# Tuning an antibody Fv against yeast Twinfilin-1

The target was the ADF-H domain of Twinfilin-1 from Saccharomyces cerevisiae.

Target sequence: PLSLTFRVNSEKPINEILDSEGKNLIIFQIDPSNETIQIVQSDTCPSVDELYIDLPGPSYTIFRQGDSSFFIYSCPSGSKVKDRMIYASNKNGFINYLKNDQKIAFSKVVEIGDFVELDKSLLMATNK

Starting Fv, numbered sequentially along each chain: VH: QVQLQESGPGLVKPSETLSLTCTVSGFSVNWFYWHWVRQAPGKGLEWLGVISGSGKTKYNTPFTSRLTISVDTSKNQFSLKLSSVTAADTAVYYCARLTRRPFDHWGQGTLVTVSS VL: EIVLTQSPDFQSVTPKEKVTITCRASQSVKKLLHWYQQKPDQSPKLLIKHASTLHSGIPSRFSGSGSGTDFTLTINSLEAEDAATYYCQQVHSLRLTFGQGTKLEIK

In silico complex, binder last:
């Protein structure tokens, strides 16, 4: 498995949150001060129509609906250059950690700028 | 756990500047959008404005000339200044976090009275 | 500005009754309509998000419905602690607005 620059800091295994607690949405952010990737929100999101990630900086998001599982890298316009570089450099490592360590497979990896304007057809028009 | 706590003077004289601070614990102020909402006695809730950790702001239209919201990342705080206050600005002032559109976390609120 | 009009302004209710509160928007807010409960001397508390999604930790007797301009908050079997003021709120426009509030009191 690929090595992470930042440690994943979660009190529960991520797959337990998704499978056992009925959550289908987890948002992560990197904390450079503590050198960690951590959960900033977990939630139940019934549909793409309620899928908003209203954060001023970059984030990684797991979103599952039906048999589809999405990894969303959000990088809003106005994110600091340093933050964009940190998230870009850790994205693939974190995806591999989720696949290999947490057994979380993704139907699609999506990169967006400003989630407020996320075109829901982008998520729906994936490989299916 | 995210906690928000307002602080500042409870009494402000007319024509002076109302100044409040919201202290954030649990997460960095840089990670979310932060809001101020107020409620005059016996009245409903009124949105004042928003700031991001990078300092980008948007203010409710009636307040654009008097309201300044700022952020201090070193103290993990954001603040409100409302200039030229009158008795109409007497209210409980709340800081709040907006996540995925609703306000999911609110401070306890602090009453500010504008009186001579 | 999107105006939210709640009905009724006030209602005196009996425990175990079903209570319905409405919120009408002056223009469509799609499903970006939230409900809050506020007890005296307390901060508002999120109940229902996105018109119909129950917020974590909120009792199942609360439910929400609607889309566009017409929204409803329902309390299926009122309990004494549900006496409070209820506000709807839209986030469809950048100028966030609240309804005027609906106060529920116990008979």
């Amino acid at each position: 498995p690929l090595s992470l620059t930042f440690r994943v800091n979660s009190e529960k295994p991520i797959n337990e949150i998704l499978d056992s607690e009925g959550k289908n949405l987890i948002i992560f952010q990197i904390d450079p001060s503590n050198e960690t990737i951590q959960i900033v929100q977990s939630d139940t999101c019934p549909s793409v129509d309620e899928l908003y990630i209203d954060l001023p900086g970059p984030s990684y998001t797991i979103f599952r609906q039906g048999d589809s599982s999405f990894f969303i890298y959000s990088c809003p316009s106005g994110s600091k250059v340093k933050d964009r570089m940190i998230y870009a450099s850790n994205k693939n490592g974190f995806i591999n950690y989720l696949k290999n360590d947490q057994k979380i497979a993704f139907s699609k990896v999506v990169e967006i700028g400003d989630f407020v304007e996320l075109d829901k057809s982008l998520l729906m028009a994936t490989n299916k | 756990q995210v906690q928000l706590q307002e602080s500042g003077p409870g009494l402000v004289k007319p024509s002076e500047t109302l100044s409040l601070t919201c202290t954030v614990s649990g997460f960095s102020v840089n990670w979310f959008y932060w809001h101020w909402v107020r409620q005059a006695p016996g009245k409903g809730l009124e949105w004042l404005g928003v700031i991001s950790g990078s300092g980008k702001t948007k203010y409710n239209t009636p307040f654009t000339s008097r309201l300044t919201i700022s952020v201090d990342t070193s103290k993990n705080q954001f603040s409100l200044k409302l200039s030229s206050v009158t008795a109409a600005d007497t209210a409980v002032y709340y800081c709040a976090r907006l996540t995925r559109r609703p306000f999911d976390h609110w401070g306890q609120g602090t009453l500010v009275t504008v009186s001579s | 500005e999107i105006v939210l009009t709640q009905s009724p302004d006030f209602q005196s209710v009996t425990p175990k009754e079903k209570v319905t509160i409405t919120c009408r928007a002056s223009q469509s807010v799609k499903k970006l309509l939230h409900w809050y409960q506020q007890k005296p001397d307390q901060s508002p508390k999120l109940l229902i998000k996105h018109a119909s999604t129950l917020h974590s930790g909120i009792p199942s007797r609360f439910s929400g419905s609607g889309s566009g301009t017409d929204f409803t908050l329902t309390i299926n079997s009122l309990e004494a602690e549900d006496a409070a003021t209820y506000y709807c709120q839209q986030v469809h426009s950048l100028r966030l607005t609240f309804g005027q509030g609906t106060k529920l009191e116990i008979k």

All structures were computed, and the effects on binding are estimates drawn from them, with no experimental test.

## Heavy-chain CDR loops at the target's strands and D54 loop

The first mutant, heavy-chain R101K, was far less likely to bind, by the model, than the starting design, which served as the baseline. In CDR-H3, R101 had rested against target Y52 and D54, holding D54 through a salt bridge and a backbone hydrogen bond. With lysine, no reliable pose emerged. Since both residues are positive, arginine's broad, flat guanidinium group probably offered something beyond charge.

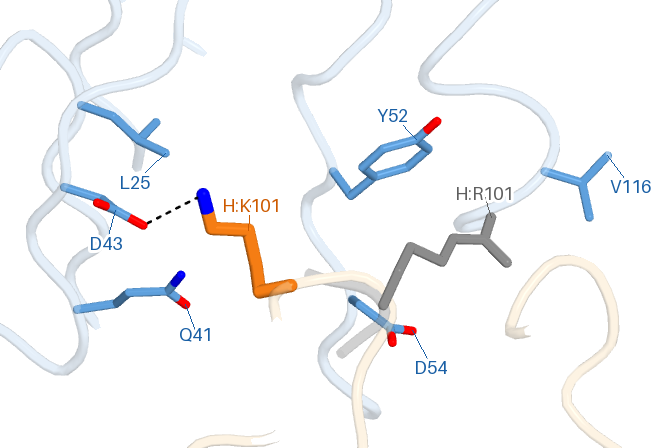
Heavy-chain R101K, with the old side chain in gray, the new one in orange and target residues, including Y52 and D54, in blue. Throughout, dashed lines are the polar contacts of just the one model drawn; a bond that most other predictions lack is treated as absent in the text.

Pairing heavy-chain W31F with R101K was predicted to be probably harmful, and the baseline stayed. In CDR-H1, F31 touched target Q29, D31, Q38 and V40, as tryptophan had. K101 kept the salt bridge to target D54 but lost the backbone hydrogen bond, and heavy-chain Y33 slipped off D54 too. The contacts did not clearly explain why the pair fared less badly than R101K alone.

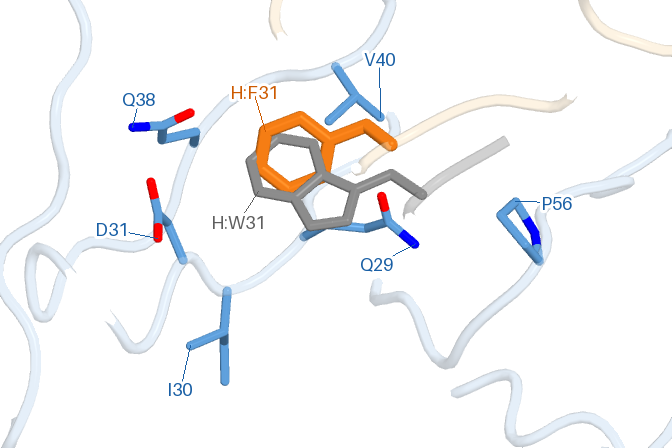
Heavy-chain W31F with target Q29, D31, Q38 and V40.

Heavy-chain R100M was predicted to be helpful and became the baseline. Arginine had lain against target L25, Q41 and C45, with a salt bridge to D43 and a hydrogen bond to the E50 backbone. Methionine gave up those polar bonds and settled against target L25, I27, Q41 and D43. Nearby, heavy-chain R97 gained a hydrogen bond to target Q41, while the backbone of heavy-chain T99 bonded to target D54 and that of R101 let go. A flexible, nonpolar side chain plausibly suited the target's L25 and I27 well enough, in this setting, to outweigh a lost salt bridge.

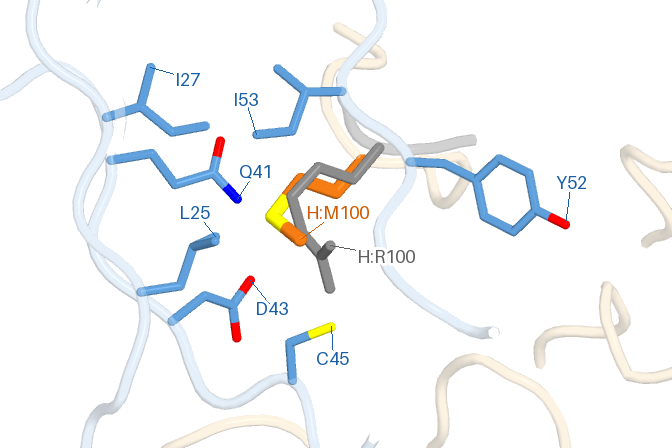
Heavy-chain R100M among target L25, I27, Q41, D43 and C45.

The model rated heavy-chain Y33I far less likely to bind. Tyrosine had covered target D54, L55 and P56, whereas the mutant could not be placed with confidence. Aromatic rings often stack well on proline, and a shorter, branched isoleucine may have been unable to supply that flat surface.

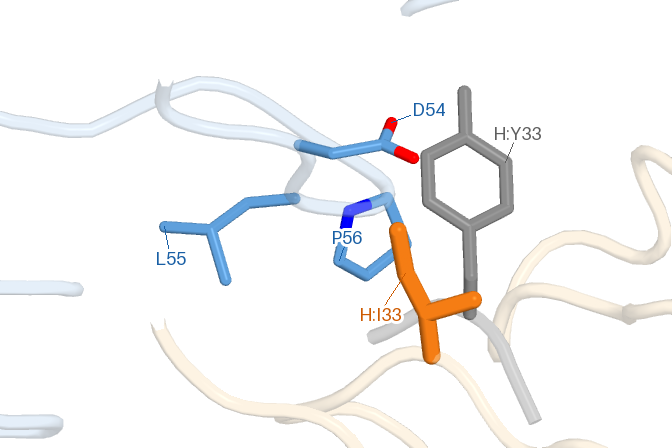
Heavy-chain Y33I beside target D54, L55 and P56.

Heavy-chain M100Y was predicted to be very harmful. Methionine's fit against target L25, I27, Q41 and D43 gave way to an uncertain pose. Methionine and arginine are both slender and flexible, so a rigid ring may have been too wide for this site.

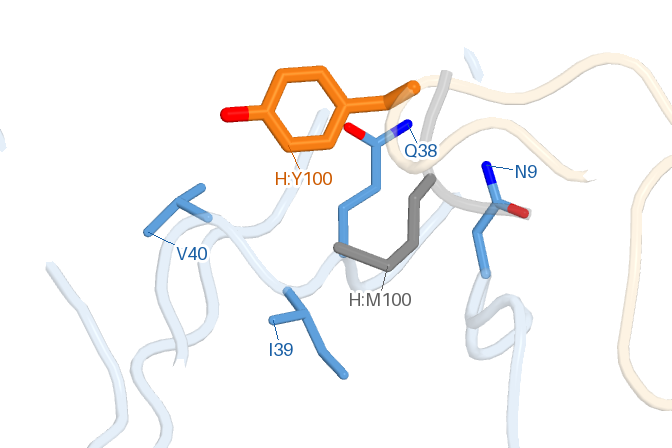
Heavy-chain M100Y, with the old binder overlaid on the new pose and target N9, Q38, I39 and V40 drawn.

Proline at the same position, heavy-chain M100P, left the Fv far less likely to bind, by the model. No dependable complex was obtained. Proline lacks the reach that brought methionine to target L25 and I27, and its ring restricts the backbone, which could have distorted CDR-H3.

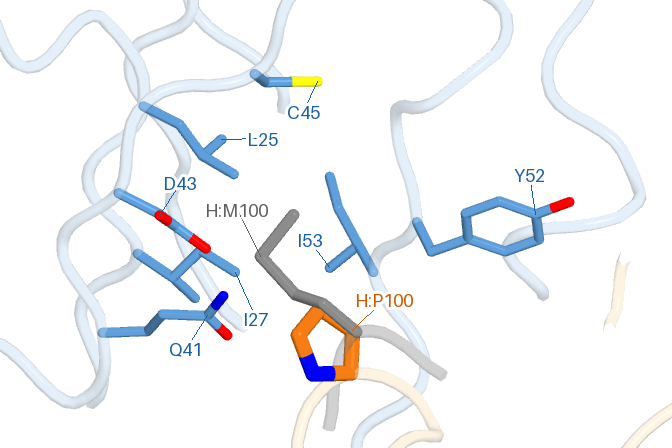
Heavy-chain M100P with target L25, I27, Q41 and D43.

Heavy-chain T99G was predicted to be harmless but brought no gain, so it was not kept. Threonine had touched target Q41 and made a backbone-to-backbone hydrogen bond with D54, while glycine only grazed D54. Heavy-chain M100 moved from target L25 and I27 to Y52 and D54, bonding to the latter through its backbone. These exchanges may have roughly cancelled, suggesting that threonine's side chain was dispensable.

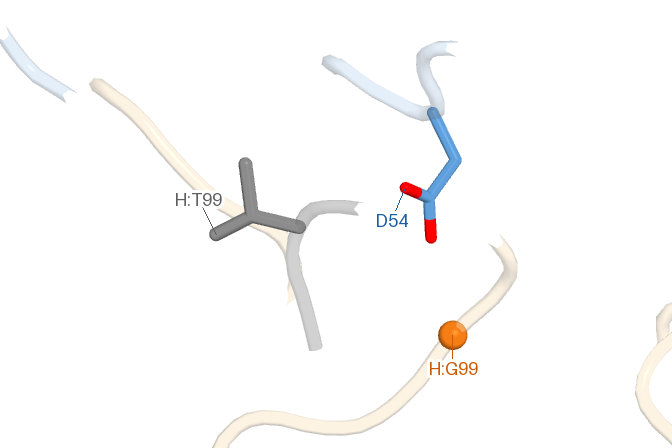
Heavy-chain T99G near target D54, with the old binder superimposed on the new pose.

With heavy-chain Y33D, binding became far less likely in the model. The ring that had spanned target D54, L55 and P56 was gone, and no trustworthy pose remained. Aspartate might have been repelled by target D54, but the similar result with uncharged isoleucine pointed to loss of the ring as a shared cause.

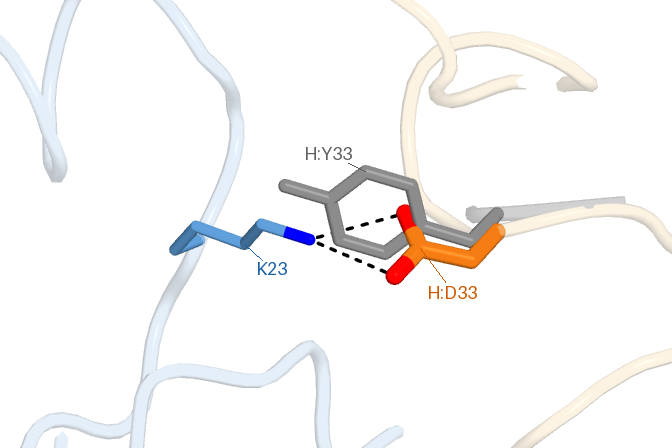
Heavy-chain Y33D and target K23, with the old binder overlaid on the new pose.

Together, heavy-chain L98E and R101K were predicted to be very harmful. Leucine had only brushed target D54, and glutamate now set a negative charge beside that acid. K101 retained the salt bridge but lost arginine's packing against target Y52 and D54. Charge repulsion was a reasonable suspect, although R101K had done badly alone and the share due to L98E could not be separated.

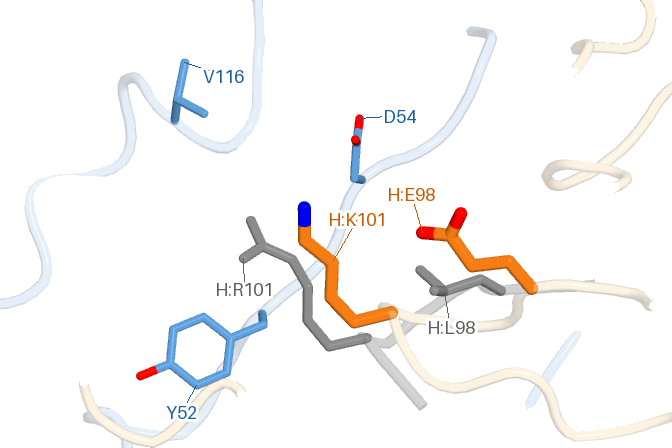
Heavy-chain L98E and R101K with target Y52, D54 and V116.

Heavy-chain R101M was less likely to bind, according to the model. Methionine left target Y52 and D54 for a contact with D43, forfeiting the salt bridge. Considered alongside lysine, this suggested that the position needed both arginine's charge and its shape.

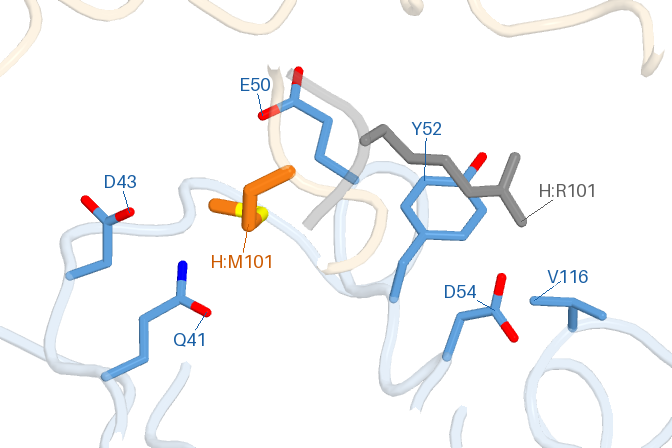
Heavy-chain R101M with target Q41, D43, Y52 and D54.

## CDR-H1 around target V40

On its own, heavy-chain W31F was predicted to do considerable harm. In this baseline, tryptophan had contacted target Q29, D31 and V40; phenylalanine reached Q29, I30 and D31 but missed V40. Farther away, heavy-chain T99 lost its backbone bond to target D54, and heavy-chain M100 parted from target Q41 and D43. The larger ring may therefore have helped to seat CDR-H3 as well as its own loop.

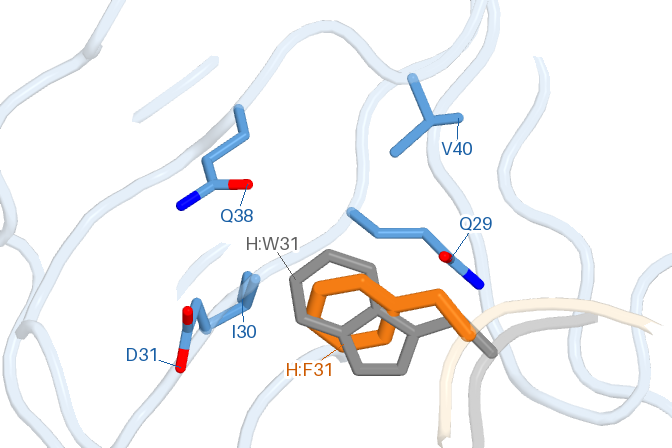
Heavy-chain W31F beside target Q29, I30, D31 and V40.

The neighbouring change, heavy-chain F32V, was harmful in the prediction. Phenylalanine had bridged target V40 and L55, but valine touched only L55. The pose shifted, and heavy-chain W31 also lost target V40. Valine was apparently too short to link the target's strand and loop, despite being hydrophobic.

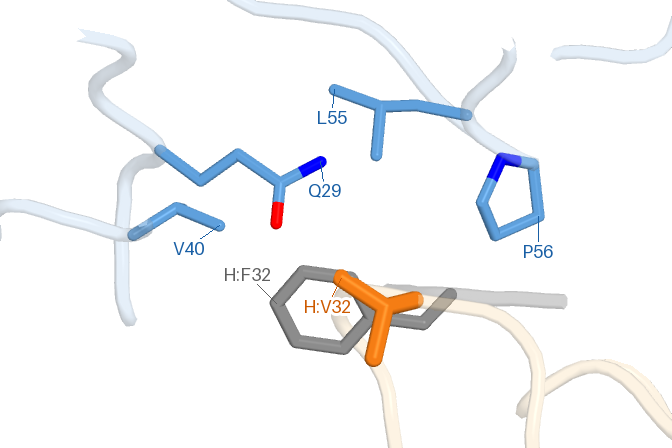
Heavy-chain F32V with target Q29, V40, L55 and P56.

## CDR-H3 beside target D54 and L55

Heavy-chain T99I made the Fv more likely to bind, by the model, and joined R100M in the baseline. Isoleucine preserved the backbone bond with target D54 and exchanged threonine's contact with Q41 for one with L55. Both side chains branch close to the backbone, but isoleucine is larger and nonpolar. As glycine had made little difference here, the benefit probably came from adding hydrophobic surface more than from removing the hydroxyl.

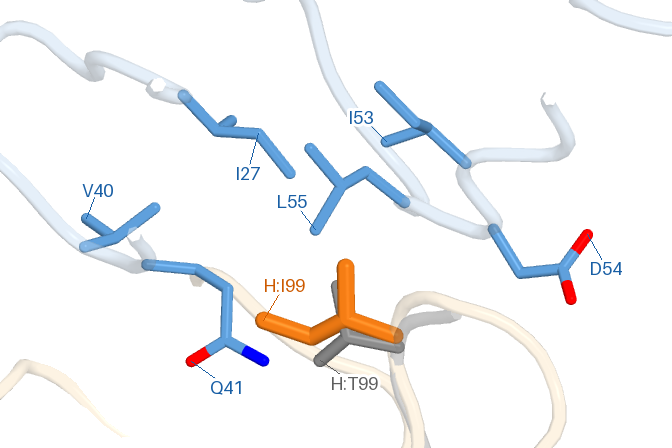
Heavy-chain T99I among target I27, V40, Q41, D54 and L55.

The combination of heavy-chain L98R and P102A was predicted to be slightly helpful, and both changes were carried forward. Where leucine had simply rested on target D54, arginine formed a salt bridge. Neither proline nor alanine at heavy-chain position 102 made a lasting target contact. The backbone bond to target D54 passed from heavy-chain I99 to M100, while I99 reached target I27 and heavy-chain W31 gained a hydrogen bond to target Q29. Charge pairing and a less constrained loop were both plausible contributors, but neither change was tested alone.

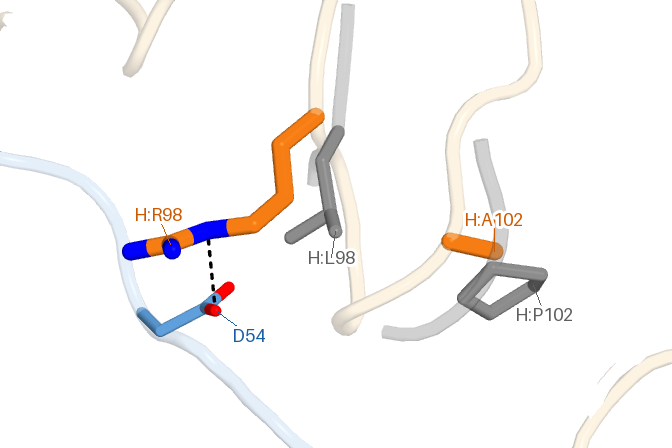
Heavy-chain L98R and P102A with target D54.

## Heavy-chain contacts with target Q29 and the surrounding surface

A mutant carrying heavy-chain W31Y and Y33S was far less likely to bind, by the model. W31 had hydrogen-bonded to target Q29 and lain across Q29, D31, Q38 and V40, while Y33 had covered target D54 through P56. With both replaced, the model found no convincing placement. Shrinking both side chains probably removed too much surface, though the earlier Y33 mutants suggested that losing that ring could have been enough.

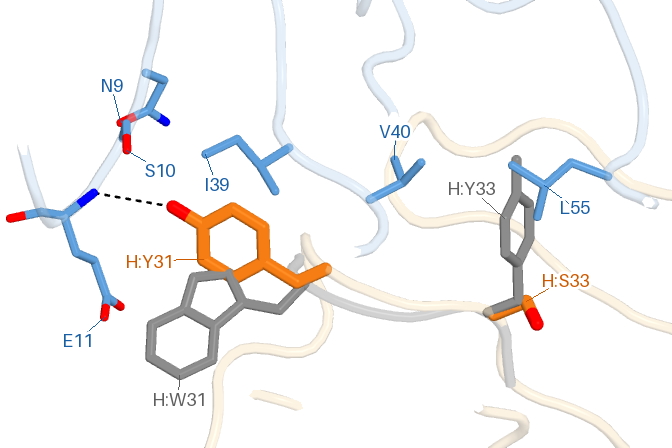
Heavy-chain W31Y and Y33S, with the old binder overlaid on the new pose and target N9, S10, E11, I39, V40 and L55 drawn.

Heavy-chain W31F with M100R was predicted to be about neutral, leaving the baseline in place. F31 bonded to target Q29 through its backbone and kept V40, trading Q38 for I30. R100 retained methionine's contacts with target L25, I27 and L51 and its backbone bond to D54. It added packing against target C45 and Y52, a salt bridge to D43, and hydrogen bonds to Q41 and the backbones of E50 and L51. This richer network brought the pair no net gain.

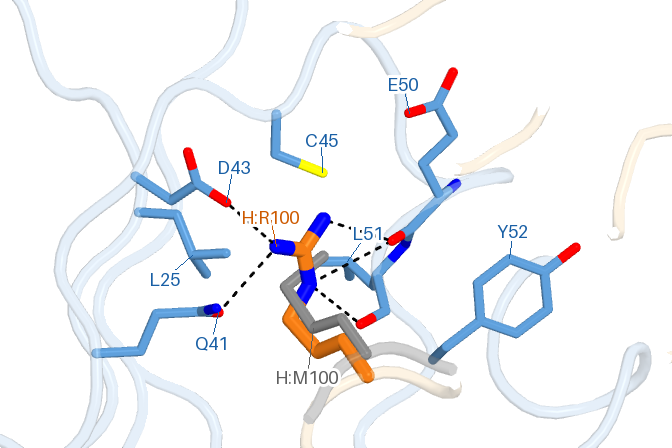
Heavy-chain M100R among target L25, Q41, D43, C45, E50, L51 and Y52.

Made alone on the same baseline, heavy-chain W31F was predicted to be very harmful. F31 again bonded to target Q29 through its backbone, but lost tryptophan's contacts with both Q38 and V40. Heavy-chain M100 also lost its backbone bond to target D54. Comparison with the previous mutant implied that R100 had compensated for F31, perhaps by anchoring CDR-H3 through its polar bonds. The preferred residue at heavy-chain position 100 thus depended on the rest of the binder.

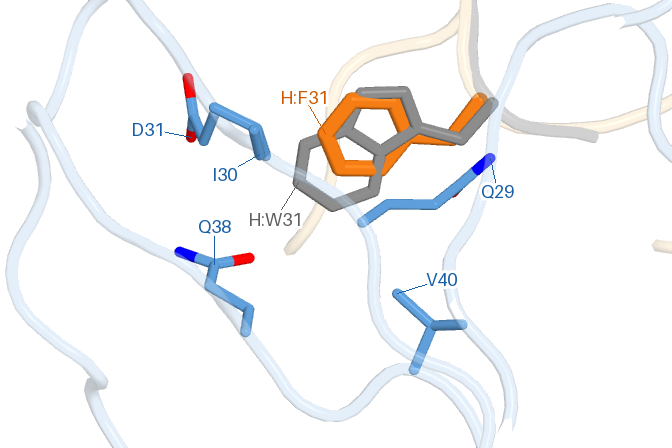
Heavy-chain W31F with target Q29, I30, D31, Q38 and V40.

## The whole interface

The best design carried heavy-chain L98R, T99I, R100M and P102A, and was far more likely to bind than the start, by the model, with a confidently predicted interface.

Its sequence: VH: QVQLQESGPGLVKPSETLSLTCTVSGFSVNWFYWHWVRQAPGKGLEWLGVISGSGKTKYNTPFTSRLTISVDTSKNQFSLKLSSVTAADTAVYYCARRIMRAFDHWGQGTLVTVSS VL: EIVLTQSPDFQSVTPKEKVTITCRASQSVKKLLHWYQQKPDQSPKLLIKHASTLHSGIPSRFSGSGSGTDFTLTINSLEAEDAATYYCQQVHSLRLTFGQGTKLEIK

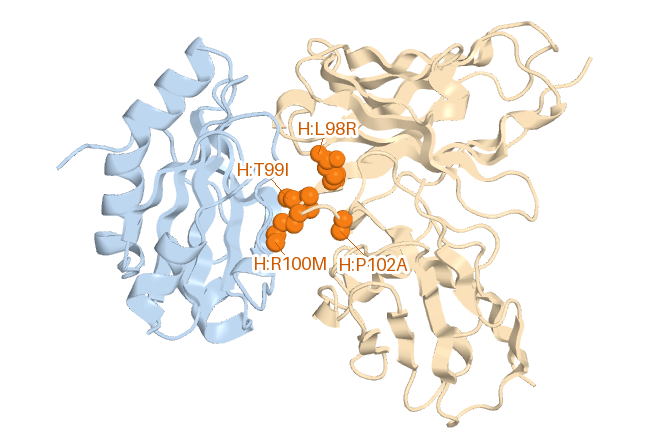
The final complex, with the target in pale blue, the binder in pale orange and side chains that differ from the start as orange spheres.

Against this target, the predictions favored large aromatic side chains in heavy-chain CDR-H1: W31 across target Q29, D31, Q38 and V40, F32 between target V40 and L55, and Y33 over target D54 to P56. In heavy-chain CDR-H3, they favored nonpolar I99 and a long, flexible residue at position 100, facing target L25 and I27. Methionine did better there in the starting context, and arginine did better alongside heavy-chain F31 in the later one.

Target D54 was best served by heavy-chain R101, with a small further gain from R98 and A102 together. Light-chain L32, K49, H50 and T53 met the target around D43, E50 and Y52, but were never varied, so their preferences remained unknown.

The predictions argued against shrinking the CDR-H1 aromatics, placing tyrosine or proline at heavy-chain position 100, and replacing heavy-chain R101, even with lysine. Less certainly, they also discouraged acidic side chains beside target D54.